Student: What surface of the target does this minibinder cover?

Tutor: The target is DNA-damage-inducible protein I from Gammaproteobacteria. The binder covers the exposed edge of a beta strand and the neighboring face of a helix, where hydrophobic side chains lie among charged ones. All structures and binding changes here are computational predictions, not experimental observations.

Student: The target sequence is: MRVEMIVKADGLPKDKFSLIEPEIQRRLSVIDPDVRVRIRKGENNHLEIMDKSKDNREKAHEILEEMFNEADEWLYN

The starting binder is: QPPNLTITARKGKRDGLPVYYADADAEEEADDDGELAAAIRAALRARGFPNVSVTIDGDDDDEELRRLAVLTLLFLLFLRR

Backbone model:
Amino acid sequence: MRVEMIVKADGLPKDKFSLIEPEIQRRLSVIDPDVRVRIRKGENNHLEIMDKSKDNREKAHEILEEMFNEADEWLYN
Amino acid sequence: QPPNLTITARKGKRDGLPVYYADADAEEEADDDGELAAAIRAALRARGFPNVSVTIDGDDDDEELRRLAVLTLLFLLFLRR
Repeated sequence: MRVEMIVKADGLPKDKFSLIEPEIQRRLSVIDPDVRVRIRKGENNHLEIMDKSKDNREKAHEILEEMFNEADEWLYN
Repeated sequence: QPPNLTITARKGKRDGLPVYYADADAEEEADDDGELAAAIRAALRARGFPNVSVTIDGDDDDEELRRLAVLTLLFLLFLRR
């Protein structure tokens, strides 16, 4: 599995931004221990998910949706 | 003044593997009357984002594209804090 996220993050502090990749890696490792996650700043907001298994992609969507809904717990605490 | 925001969800291939990706751009208008798009707009309006459109560039029945669009909106919401 490979997940790439490009963030147009003008107001997010660098110490908060650096928390995103480890959290995604930790949560998605349940599906795929070899998941590759890349988070970078860019000109546009972009989200990309690549995996040959539909079941894995569905699980990834559920995990990431929950992760962002819980942002107060891991990003803004 | 927040611009109108359009999220476009697409499916592609890279090296024979399916790739699901979404881009969020400032956009003047996109007309999208799907049930999922309407629910997302209502949720965003309740959170104070009345000018967001969702476009599915592909088959409207593709549930993965719709979920990707929802996921993209969620990450944009947490970035705006």

How do they fit together?

Tutor: The binder's second strand pairs with the target's edge: binder Tyr20, Ala22 and Ala24 form backbone hydrogen bonds with target Ile49, Leu47 and Asn45, respectively. The binder's second helix lays Leu71, Phe75 and Phe78 around target Phe68. Each step alters the best design so far, which we call the reference.

Student: Is the R67Y+L79G variant predicted to be the better binder here?

Tutor: No, it is predicted to be far worse. In the reference, binder Arg67 rests against target His61 and forms salt bridges with Glu62 and Glu65, while binder Leu79 touches target Val7. The variant cannot be placed reliably on the target, so its contacts are unknown. Tyrosine removes a complementary charge and glycine tends to destabilize helices, but either mutation could be responsible.

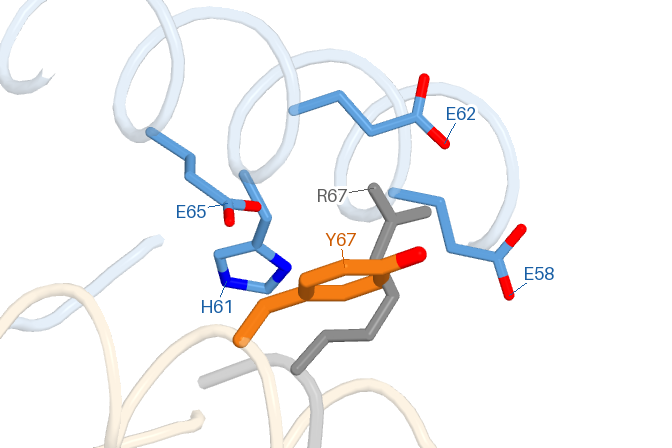
R67Y near target Glu58, His61, Glu62 and Glu65, with the old side chain gray, the new one orange and target residues blue. Each close-up shows one of several predicted models, with close polar atoms joined by dashes; only those that persist from model to model count as bonds in the text.

Student: Up, down, or flat: binding after T72Q?

Tutor: Flat, in the prediction. Thr72, on the binder's second helix, only grazes target Leu47, whereas the longer glutamine packs against it. Other packing appears, but binder Arg67 loses its salt bridge to target Glu62. The starting design remains the reference.

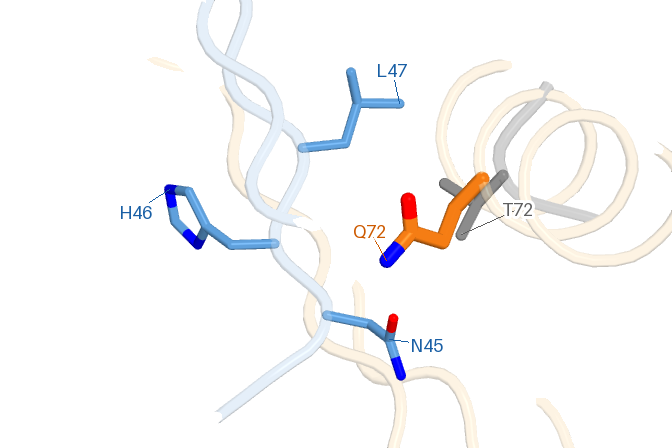
T72Q beside target Asn45, His46 and Leu47.

Student: What is the net effect on binding when the reference takes L17V?

Tutor: A predicted net gain, and the mutation is carried forward. Leu17, on the binder's pairing strand, contacts target Met50 and Lys52; valine keeps both and adds Asp51. Next door, binder Pro18 trades its packing on target Lys52 for a backbone hydrogen bond with Asp51. Valine branches at its beta carbon and favors strand geometry, so it may help extend the pairing. The gain comes even though binder Arg67 lets go of target Glu62.

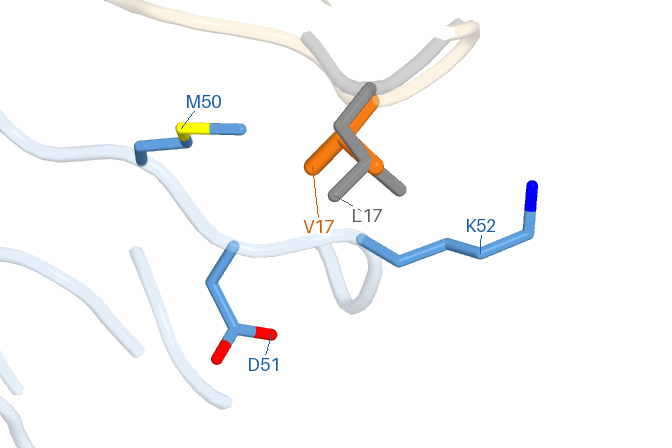
L17V beside target Met50, Asp51 and Lys52.

Student: Consider V19T. Does it raise, lower, or preserve binding?

Tutor: It lowers predicted binding and is dropped. Both residues at this binder strand position lie against target Glu48 and Met50, though farther away binder Phe78 loses contact with target Trp74. Threonine has nearly valine's shape, with a hydroxyl replacing a methyl, so the likely cost is placing a polar group against the nonpolar methionine.

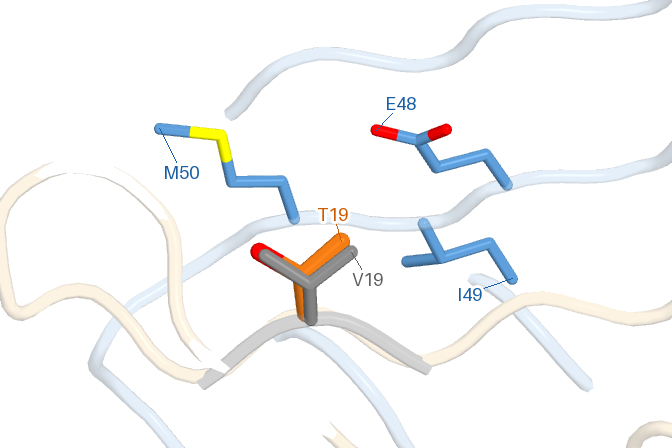
V19T beside target Glu48, Ile49 and Met50.

Student: Any binding benefit from F78R?

Tutor: No benefit and no harm are predicted. Phe78, late in the binder's second helix, packs against target Ile20, Phe68, Ala71, Trp74 and Leu75. Arginine retains the Ala71 contact, hydrogen bonds to the target backbone at Phe68 and Asn69, and forms a salt bridge with Asp72. These polar contacts may offset the lost hydrophobic packing. The reference keeps phenylalanine.

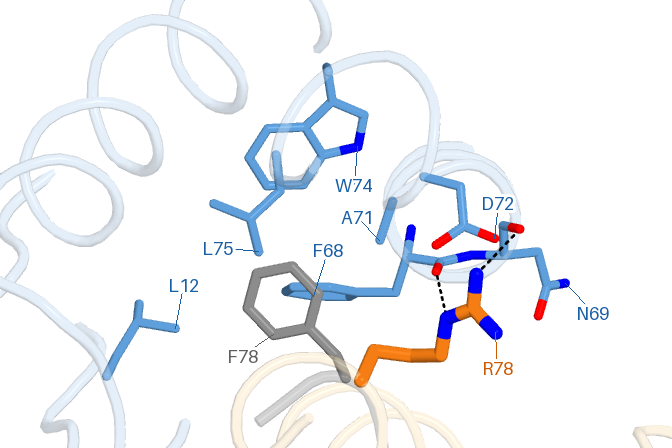
F78R among target Leu12, Phe68, Asn69, Ala71, Asp72, Trp74 and Leu75.

Student: Is the L74K variant predicted to bind better?

Tutor: No, it is predicted to be comparable, so leucine stays. On the binder helix, either side chain lies against target Glu65 and Phe68, and lysine's long hydrocarbon stem can plausibly stand in for leucine. Binder Arg67 regains its salt bridge with target Glu62, without evident benefit.

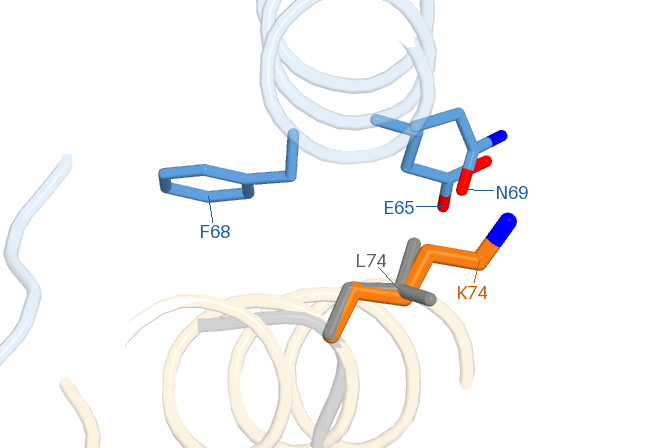
L74K beside target Glu65, Phe68 and Asn69.

Student: Is binding up, down, or flat after L68Y?

Tutor: Down, by prediction, so the reference stands. There, Leu68 of the binder helix contacts target His61. Tyrosine also reaches target Ile49 and hydrogen bonds to the backbone of Leu47 and Ile49. However, binder Pro18 loses its backbone bond to target Asp51, and binder Leu76 leaves target Asn45. The large ring may be disturbing the fit along the strand edge.

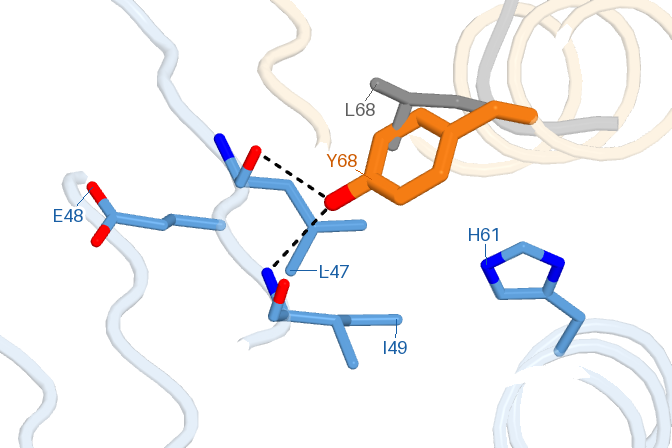
L68Y beside target Leu47, Glu48, Ile49 and His61.

Student: What is the net effect of D23Q+L79F?

Tutor: A large net loss in predicted binding, and neither mutation is kept. On the binder strand, Asp23 hydrogen bonds to target His46; glutamine gives that up and rests against Asn44. On the binder helix, Leu79 touches target Val7 and Leu12, and phenylalanine adds Met5 and Ile20. The lost hydrogen bond or crowding by the ring could be at fault, and this step cannot separate them.

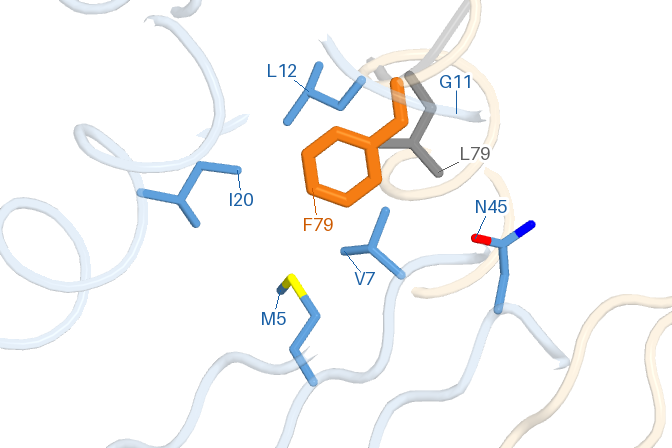
L79F among target Met5, Val7, Gly11, Leu12, Ile20 and Asn45.

Student: Consider R14D. Does reversing that charge raise, lower, or preserve binding?

Tutor: It preserves predicted binding. Arg14, on the binder's first strand, forms a salt bridge with target Glu48, while aspartate forms one with target Arg2. Both touch target Met50. This patch apparently offers a partner for either charge, and arginine stays.

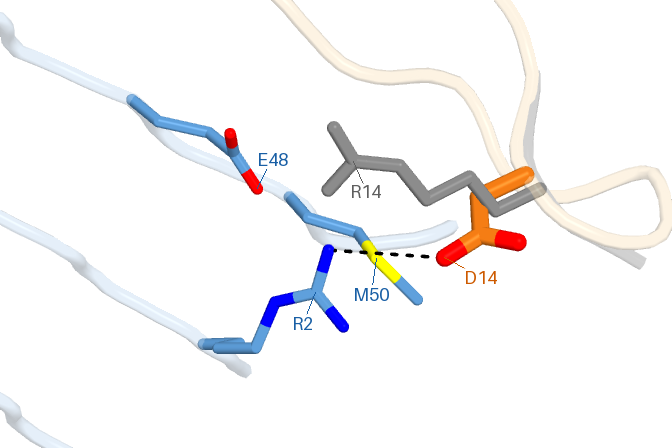
R14D beside target Arg2, Glu48 and Met50.

Student: Any binding benefit from L68I?

Tutor: Yes, a predicted benefit, and it joins L17V in the reference. Isoleucine keeps leucine's contact with target His61 and adds Leu47 and Ile49. Elsewhere, binder Arg81 gains a backbone hydrogen bond to target Lys16. Tyrosine also reaches Ile49, so that contact alone is not enough. Isoleucine's compact, nonpolar shape probably fits between the target's strand and helix with less disturbance.

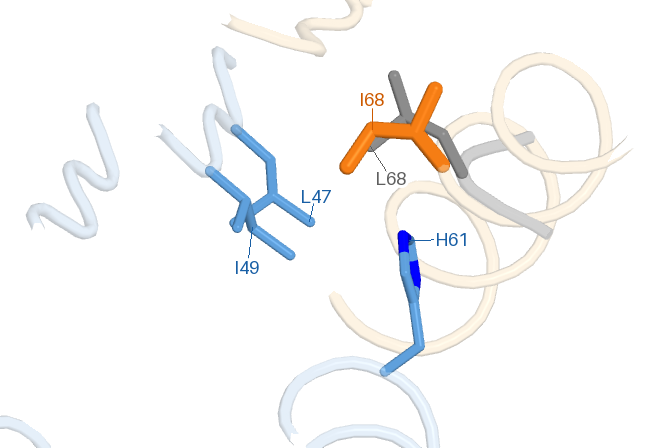
L68I beside target Leu47, Ile49 and His61.

Student: Up, down, or flat: T72Q on this new reference?

Tutor: Predicted flat again, and it is left out. Where threonine hardly reaches target Leu47, glutamine now both packs against it and hydrogen bonds to its backbone. The cost of ordering a flexible side chain and stripping away its water may cancel the gain.

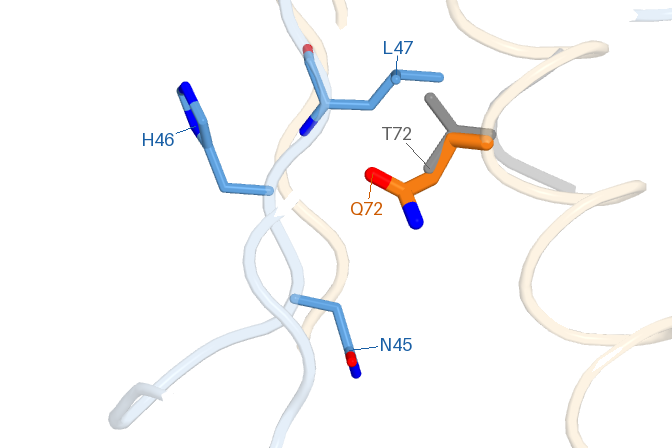
T72Q with target Asn45, His46 and Leu47.

Student: Is the L79A variant predicted to be the better binder?

Tutor: No, it is predicted to be about equal, so leucine remains. Alanine still touches target Leu12 but loses Val7, while binder Thr72 settles against target Leu47. A large side chain seems unnecessary at this end of the binder helix. That does not clear the earlier glycine of blame, since alanine supports a helix much better.

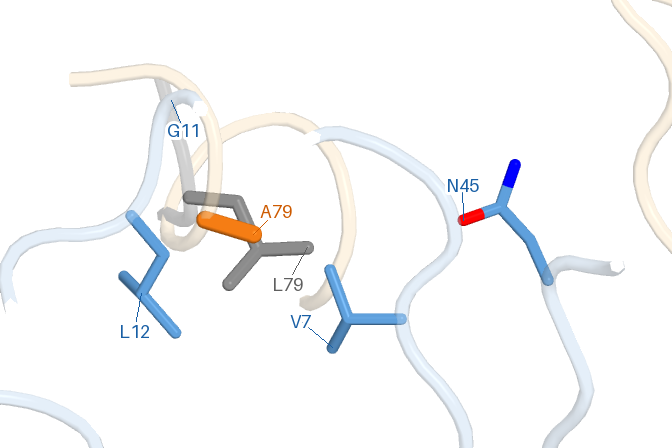
L79A near target Val7, Gly11, Leu12 and Asn45.

Student: And binding after P18N: up, down, or flat?

Tutor: Far down in the prediction, so proline stays. Binder Pro18 pairs with the backbone of target Asp51, but asparagine pairs with Ile49 instead and hydrogen bonds to target His61. Binder Tyr20 now pairs with target Leu47, and binder Val17 loses target Asp51 and Lys52. The strand has slipped by two residues. Proline has no backbone NH to donate, which may rule out this alternative alignment.

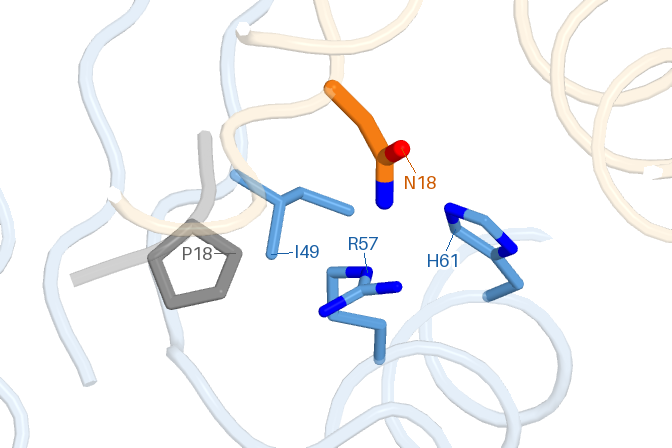
P18N near target Ile49, Arg57 and His61, with the old binder laid onto the new pose.

Student: What is the net effect of A26P?

Tutor: No net effect is predicted, and the reference is unchanged. At this end of the binder strand, alanine and proline both just brush target Lys8, so the exchange probably has little to disturb.

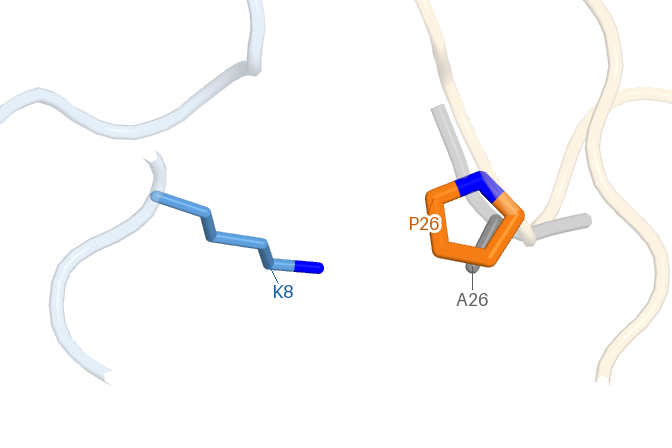
A26P near target Lys8.

Student: Consider D23T+D25T. Does it raise, lower, or preserve binding?

Tutor: It raises predicted binding, and both mutations enter the reference. Binder Thr23 keeps aspartate's hydrogen bond to target His46 and adds packing against Asn44, while binder position 25 only skims Asn44 before and after. Binder Ala22 gains a backbone hydrogen bond to target His46, and binder Phe75 gains target Asn45 and Leu47. In exchange, binder Ile68 loses target Leu47, and binder Arg81 loses target Lys16. Threonine suits strands better than aspartate and may steady the pairing, though neither mutation can be credited alone.

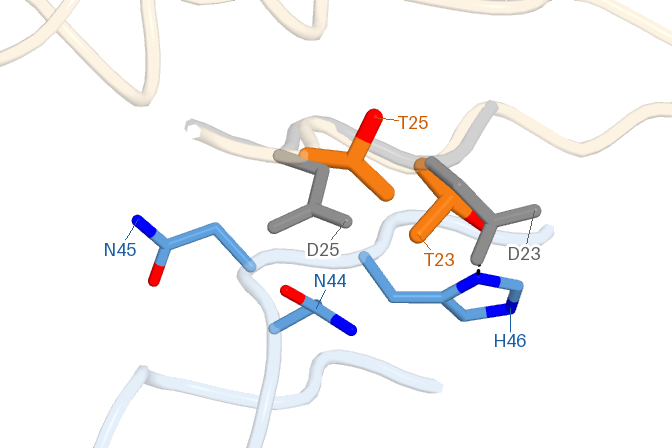
D23T+D25T beside target Asn44, Asn45 and His46.

Student: Any binding benefit from Y21K+A26Y?

Tutor: None. It is a predicted liability and is dropped. On the binder strand, Lys21 lies against target His46 and Glu48 as tyrosine does, and Tyr26 reaches target Lys8, where alanine has no stable contact. Binder Ile68 regains target Leu47, but binder Phe75 and Phe78 lose target Leu47 and Trp74, respectively. Lysine may cover the strand less well than an aromatic ring, but the two mutations are not tested separately.

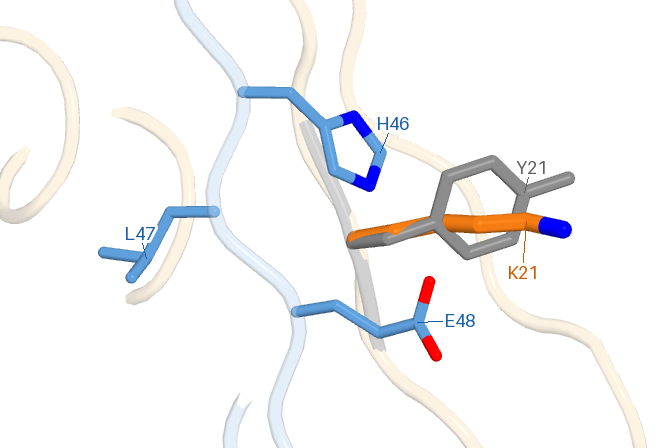
Y21K beside target His46, Leu47 and Glu48.

Student: Which design is best overall?

Tutor: The one carrying L17V+D23T+D25T+L68I, which is predicted to bind far better than the start and has a confidently modelled interface. Its sequence is: QPPNLTITARKGKRDGVPVYYATATAEEEADDDGELAAAIRAALRARGFPNVSVTIDGDDDDEELRRIAVLTLLFLLFLRR

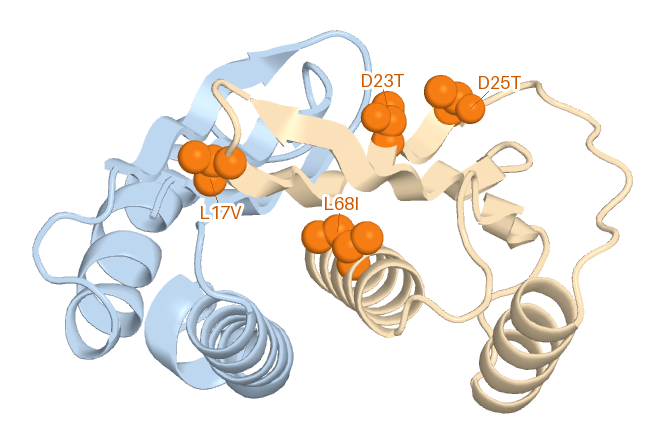
The final complex, with the target pale blue, the binder pale orange and the side chains of L17V+D23T+D25T+L68I as orange spheres.

Student: So what does this target want from a binder?

Tutor: The predictions favor a well-aligned strand, with binder Pro18, Tyr20, Ala22 and Ala24 pairing along the target's edge from Asp51 to Asn45. On that binder strand they favor proline at 18, nonpolar valines at 17 and 19, and threonines together at 23 and 25, preserving the hydrogen bond to target His46.

On the binder helix, they favor compact isoleucine at 68, against target Ile49 and His61. Binder Leu71, Phe75 and Phe78 cover the hydrophobic patch around target Phe68, and binder Glu64, Arg67 and Arg81 meet target Arg57, Glu65 and Asp72, respectively, although of these only Phe78 is varied alone. Binder positions 14, 26, 72, 74, 78 and 79 tolerate the single mutations tried.

The predictions argue against a polar threonine at 19, a bulky ring at 68 and a change at 18 that lets the strand slip, as well as the pairs R67Y+L79G, D23Q+L79F and Y21K+A26Y. They favor side chains that fit while leaving the strand pairing intact over those that merely add contacts.